Mutations in a minibinder against a CMP/dCMP-type deaminase

The target is a CMP/dCMP-type deaminase domain-containing protein from a Pseudomonadota bacterium.

Target sequence: MMNRDTKYLNQAFELAKSVEPVRGARVAAILVHKKYVVGYGYGHMKSHPFQSKYKKNPEAVFFHAETHAIKNALRSIDVEDLRNCTLYVARARMGDGKSKYRRWRTGLAKPCPGCAKCIEDFDVNRVVYTENE

Starting binder: QRTLRERHLAFARLLAKMAMRNIGLAREYLEKAEKAGPGSEDSKKYIENAKDRLETAENLLDDAIETLKQ

Predicted starting complex, target first:
Amino acid sequence: MMNRDTKYLNQAFELAKSVEPVRGARVAAILVHKKYVVGYGYGHMKSHPFQSKYKKNPEAVFFHAETHAIKNALRSIDVEDLRNCTLYVARARMGDGKSKYRRWRTGLAKPCPGCAKCIEDFDVNRVVYTENE
Amino acid sequence: QRTLRERHLAFARLLAKMAMRNIGLAREYLEKAEKAGPGSEDSKKYIENAKDRLETAENLLDDAIETLKQ
Repeated sequence: MMNRDTKYLNQAFELAKSVEPVRGARVAAILVHKKYVVGYGYGHMKSHPFQSKYKKNPEAVFFHAETHAIKNALRSIDVEDLRNCTLYVARARMGDGKSKYRRWRTGLAKPCPGCAKCIEDFDVNRVVYTENE
Repeated sequence: QRTLRERHLAFARLLAKMAMRNIGLAREYLEKAEKAGPGSEDSKKYIENAKDRLETAENLLDDAIETLKQ
């Protein structure tokens, strides 16, 4: 049986493949409390006050997967429960042209400084993210 | 706040919506493959992309069904 981190990171990866890229990146996130998904998000072109608190510059006016997932989770759980949650962040990218075939590959999905501040402010217990493949 | 049931329904709905998006993308790739000419290198590439999208859709639907069983 696949371990829980691998299962949820794979779910985030499949979601990431499914979205329109934003500035060349396809990123999705899911937030898990115990065994249950309580929040989900993906990068998309939408200006939102919640994201605006965590941008590094004024021109970064899109919703990031991490902040989107946290905002959505707060519809379902108390803010205090975020310290018992794991946030899974996946980036999907198509492989370069040097391979015999192009396949989906993971990209680095380490939260940016703004999203990292959001994660810290809400005391999210743990973050698991894809690395460059 | 949402109940556990409402959370599962909302997540399963997202997964299904994304699966449908992948099916639409697969159909677009198959149309491109037809326009590129059967047997061409471009046609083969588009067919592979369509297959990848269908596989993603299947995985998302499997996840949605599993979520609904919880």

All structures and binding outcomes described here are computed predictions, not measurements.

1. Q: What do L4Y and D52K do to the starting binder? A: Predicted binding is reduced. Binder Leu4 rests against target Tyr36, while binder Asp52 grazes target Arg102 and Trp104. The candidate cannot be placed reliably. A lysine near arginine may be repelled, but neither mutation is tested alone.

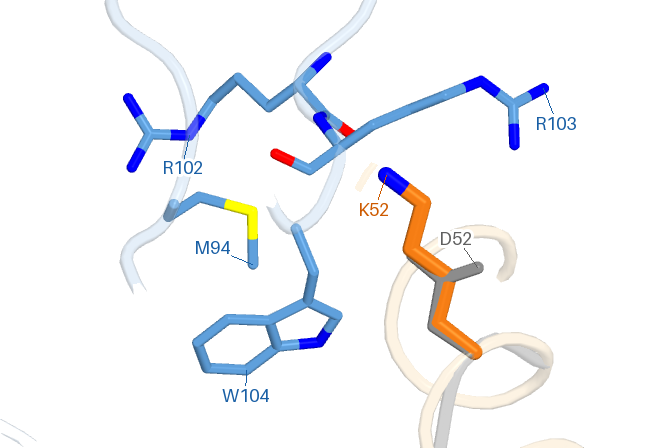
D52K is overlaid on the earlier pose near target Arg102, Arg103 and Trp104, with the old side chain gray, the new one orange and target residues blue. Throughout, dashed lines are the polar contacts of just the one model drawn; the text follows the consensus of the predictions, so the two can differ.

2. Q: How does the starting binder fare with R21N and N22S? A: The calculation strongly disfavors the pair. Originally, binder Arg21 forms a salt bridge with target Glu20, and both it and binder Asn22 hydrogen-bond to target Ser18. The shorter replacements may not reach these partners, though no dependable pose emerges.

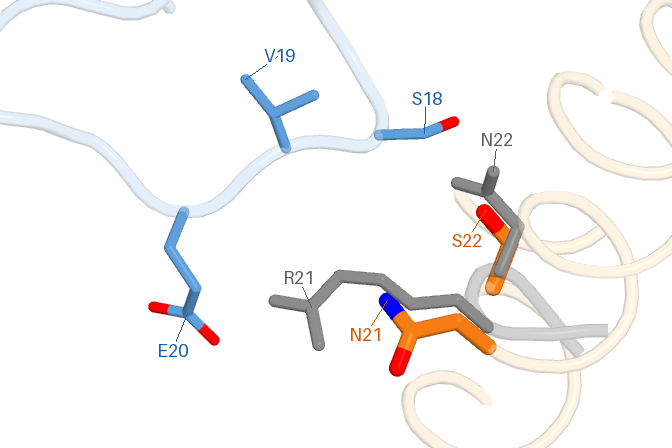
R21N and N22S appear beside target Ser18, Val19 and Glu20.

3. Q: What follows from F11N with M18R? A: Predicted binding is greatly reduced. Binder Phe11 lies against target Ile30, Val37 and Tyr40, and binder Met18 against target Leu15, Ser18, Val19 and Tyr42. Polar replacements probably suit this largely hydrophobic surface poorly, and the candidate's placement is uncertain.

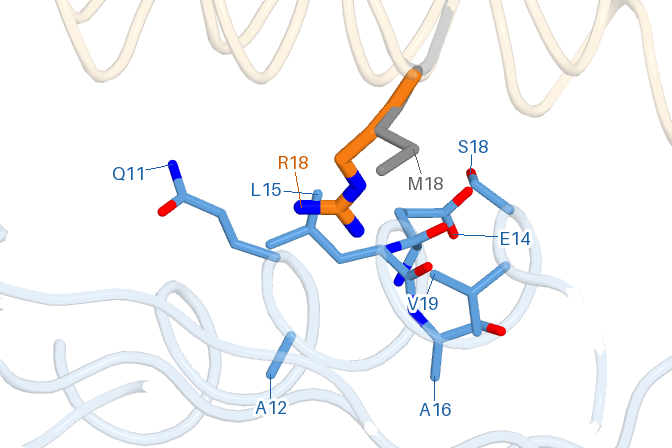
M18R is overlaid on the earlier pose near target Leu15, Ser18 and Val19.

4. Q: What is the effect of Q1H, in the binder's N-terminal loop? A: Predicted binding is improved, making this the best design so far. Like glutamine, histidine touches target Ser76 and Ile77 and hydrogen-bonds to Asp78, although a bond to the Ile77 backbone disappears. Elsewhere, binder Glu48 meets target Tyr101. These contacts do not clearly explain the gain.

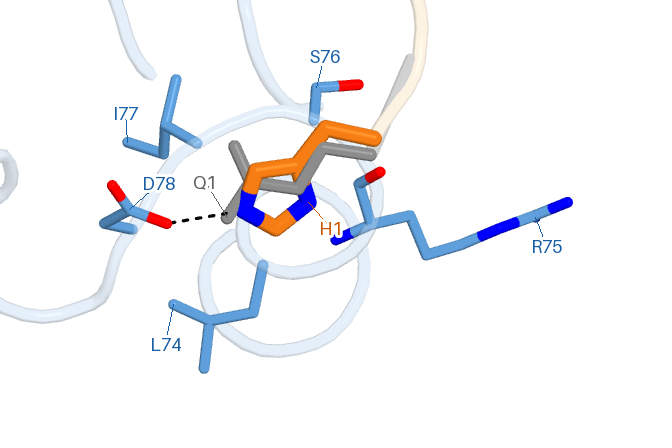
Q1H is shown with target Ser76, Ile77 and Asp78.

5. Q: What about Q70F, at the binder's other end? A: It is predicted to destabilize the complex and is dropped. Binder Gln70 leans on target Tyr36, whereas phenylalanine finds no lasting partner, despite that aromatic neighbor. Binder Glu48 also loses touch with target Tyr101.

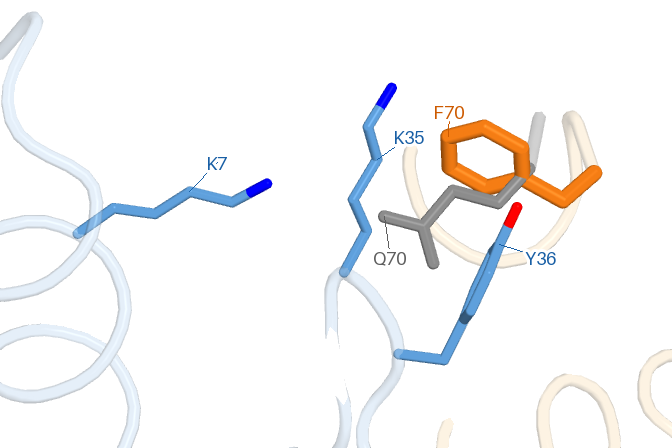
Q70F is shown with target Lys7, Lys35 and Tyr36.

6. Q: How do R2L and F11Y fare together? A: The calculation favors the pair, and both are carried forward. Binder Leu2 keeps the backbone hydrogen bond with target Arg75 and rests against it, removing a close pairing of positive charges. Binder Tyr11 retains the ring's packing and adds a hydrogen bond to target Gln11. Either change could account for the gain.

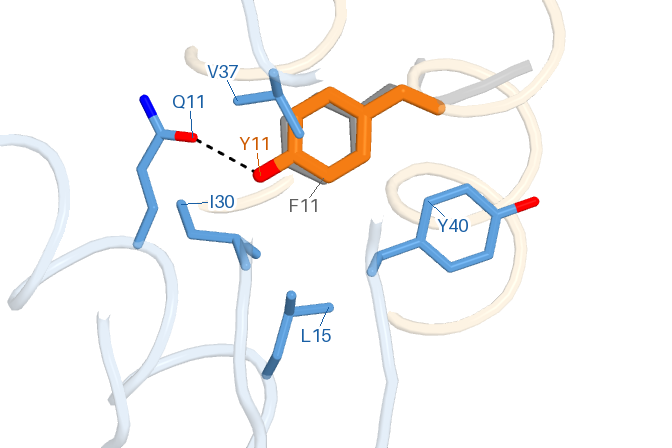
F11Y appears among target Gln11, Ile30, Val37 and Tyr40.

7. Q: What does H1N do to the best design so far? A: Predicted binding is reduced, so histidine stays. Asparagine still touches target Ser76 and hydrogen-bonds to Asp78, but gives up packing against Ile77 and Asp78, along with a bond to the Ile77 backbone that histidine makes in this design. It may cover this target loop less well.

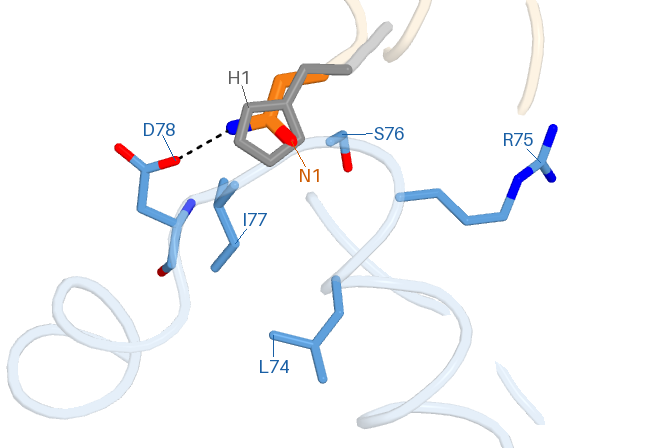
H1N is drawn beside target Ser76, Ile77 and Asp78.

8. Q: What happens with H1V and D63H? A: Predicted binding is essentially unchanged, and neither is kept. Binder Val1 only brushes target Arg75, while binder His63 touches target Gln11 as aspartate does. The contacts do not explain why losing His1 is tolerated here, although the two mutations could offset each other.

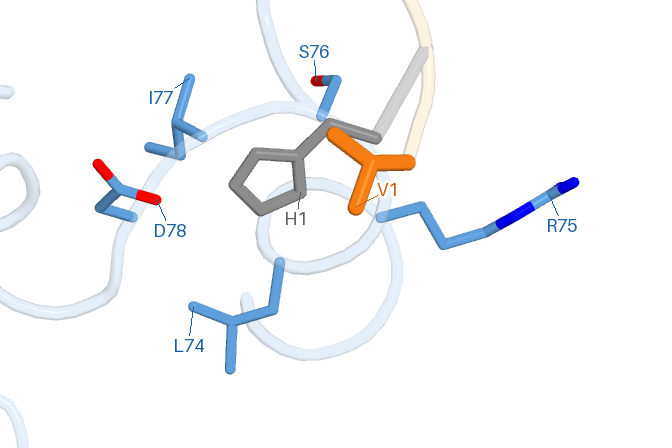
H1V is drawn with target Arg75, Ser76, Ile77 and Asp78.

9. Q: How does L15M, in the binder's first helix, fare? A: It is predicted to destabilize the complex severely. Binder Leu15 meets the target's own Leu15, and with methionine no reliable arrangement is found. Since both side chains are hydrophobic, leucine's compact, branched shape probably matters.

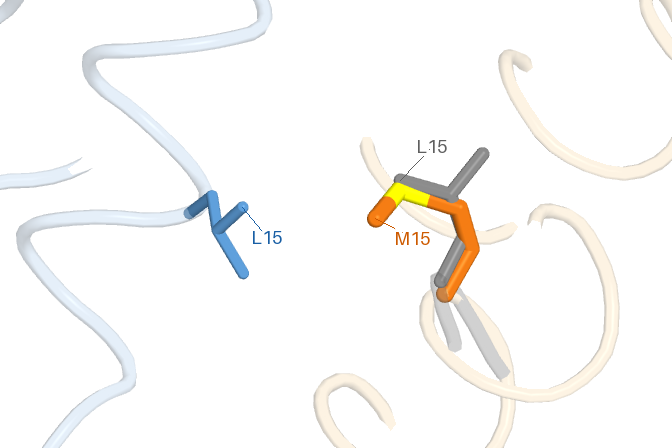
Binder mutation L15M is shown opposite target Leu15.

10. Q: What results from M18I with E66Q? A: Predicted binding is sharply reduced. Binder Met18 spans target Leu15, Ser18, Val19 and Tyr42, and binder Glu66 pairs with the charge of target Lys7. The candidate has no trustworthy pose. Isoleucine's shorter reach, the missing charge or both may be responsible.

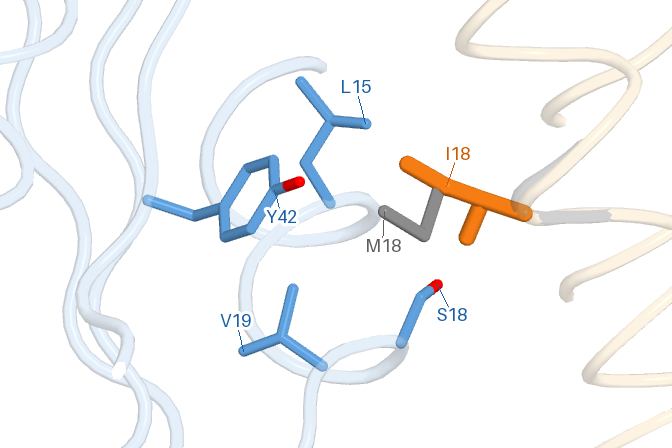
M18I is overlaid on the earlier pose near target Leu15, Ser18, Val19 and Tyr42.

11. Q: What does R21P do in the first helix? A: It is disfavored by the calculation. Proline makes no persistent target contact, giving up arginine's salt bridge to target Glu20 and its hydrogen bond to the Ser18 backbone. These losses plausibly explain the result, and proline may also strain the helix.

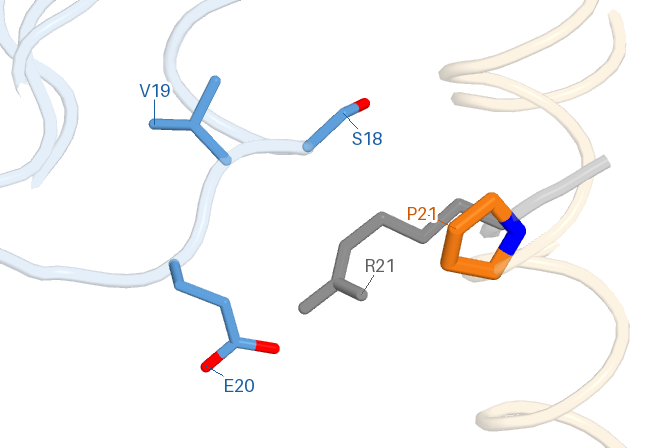
R21P appears beside target Ser18, Val19 and Glu20.

12. Q: What is the effect of H8L, earlier in that helix? A: It is predicted to stabilize the complex and joins the best design so far. Both side chains lie against target Tyr36, but nonpolar leucine may suit the ring better. Binder Gln70 gains a hydrogen bond to the target Lys35 backbone, while binder Thr56 loses one to target Glu14.

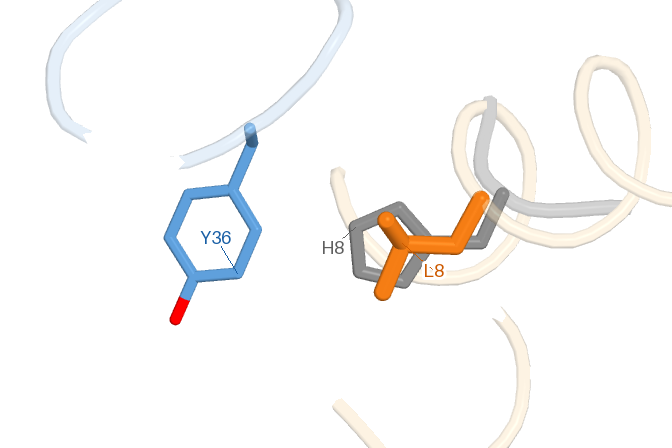
H8L is shown with target Tyr36.

13. Q: What does the charge reversal K44E do in the second helix? A: Predicted binding is about the same, and lysine stays. Neither side chain holds a contact with the target, which probably explains the indifference to charge.

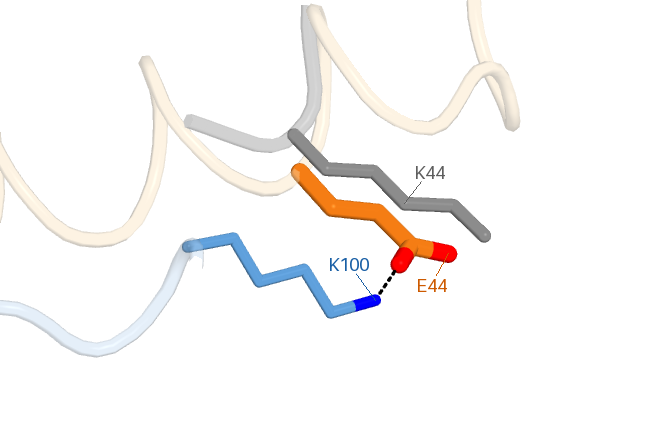
K44E is shown with target Lys100.

14. Q: And the charge reversal R7E, in the first helix? A: The calculation shows no clear preference, so arginine remains. Both residues rest on target Val38 and Ser76, suggesting that packing matters more here than charge. Binder Asp52 loses its hydrogen bond to target Trp104 without evident cost.

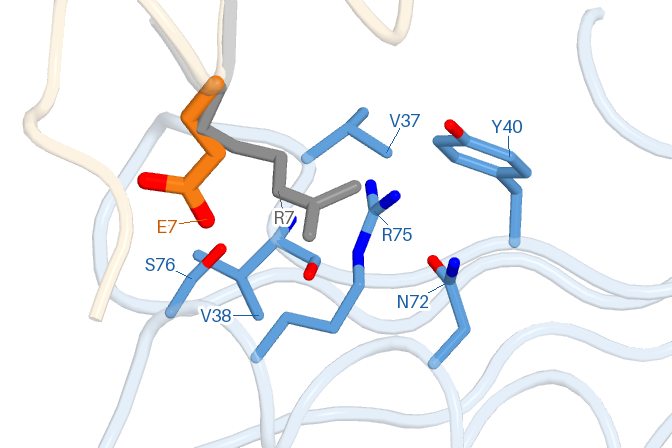
R7E appears near target Val38, Asn72, Arg75 and Ser76.

15. Q: How does N22H fare? A: It is heavily disfavored by the calculation. Histidine keeps asparagine's hydrogen bond to target Ser18 and adds packing against Lys17 and Ser18. However, binder Met18 leaves target Leu15, and binder Arg53 loses its bond to the target Lys17 backbone. The bulkier ring may push neighboring contacts apart.

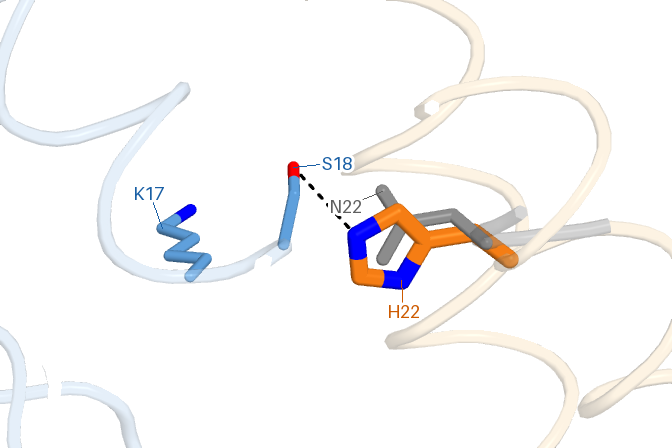
N22H is drawn beside target Lys17 and Ser18.

16. Q: What follows from A10D with L14F? A: Predicted binding is improved, and both are kept. Binder Asp10 hydrogen-bonds to target Tyr40, which alanine hardly reaches. Binder Phe14 retains leucine's contacts with target Leu15 and Tyr40 and extends to Tyr42, which binder Met18 no longer touches. Binder Asp52 also gains a salt bridge with target Lys17. The added hydrogen bond and aromatic surface may both help, but their effects cannot be separated.

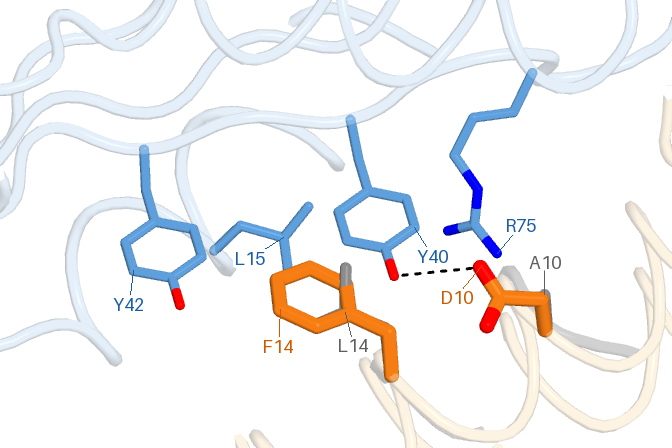
L14F and A10D appear with target Leu15, Tyr40, Tyr42 and Arg75.

17. Q: What is the effect of R7Q? A: Predicted binding is effectively unchanged, and the mutation is not adopted. Glutamine preserves packing against target Val38 and Ser76. It loses some of arginine's hydrogen bonds but forms one with target Arg75 and removes the like-charge pairing there, perhaps an even trade.

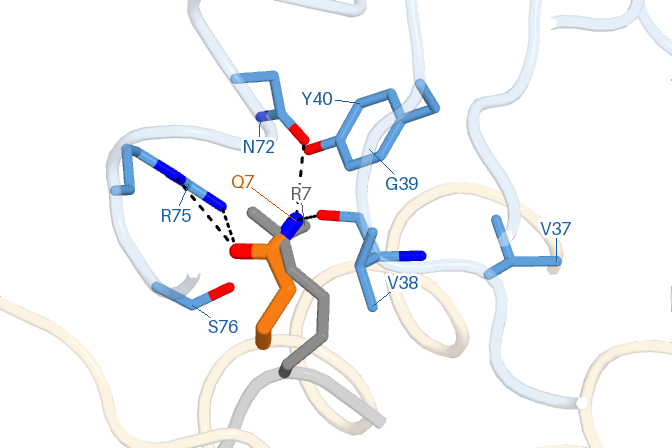
R7Q is shown near target Val38, Asn72, Arg75 and Ser76.

The best design overall is candidate 16, carrying Q1H, R2L, H8L, A10D, F11Y and L14F. Its predicted binding is greatly improved over the start, and its interface is modelled with confidence.

Final binder: HLTLRERLLDYARFLAKMAMRNIGLAREYLEKAEKAGPGSEDSKKYIENAKDRLETAENLLDDAIETLKQ

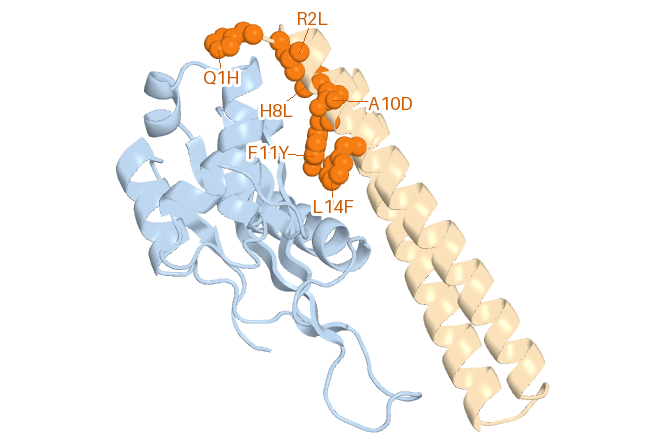
The final complex shows the target in pale blue and the binder in pale orange, with side chains that differ from the start as orange spheres.

What does this target want from a binder? The predictions favor a hydrophobic face on the first helix: leucines at binder positions 4 and 8 near target Tyr36, aromatic rings at 11 and 14 around target Tyr40, and leucine at 15 and methionine at 18 against target Leu15. Polar contacts border this face, joining binder Asp10, Arg21 and Asn22 to target Tyr40, Glu20 and Ser18, respectively. Binder His1 and Leu2 cover target Arg75 through Asp78, binder Gln70 meets target Lys35 and Tyr36, and the second helix supplies polar partners for target Glu14 and Lys17.

Binder positions 7 and 44 tolerate the charge changes tried. The predictions argue most strongly against methionine at 15, histidine at 22 and the pairs F11N with M18R, M18I with E66Q, and R21N with N22S. They also disfavor asparagine at 1, proline at 21, phenylalanine at 70 and L4Y with D52K.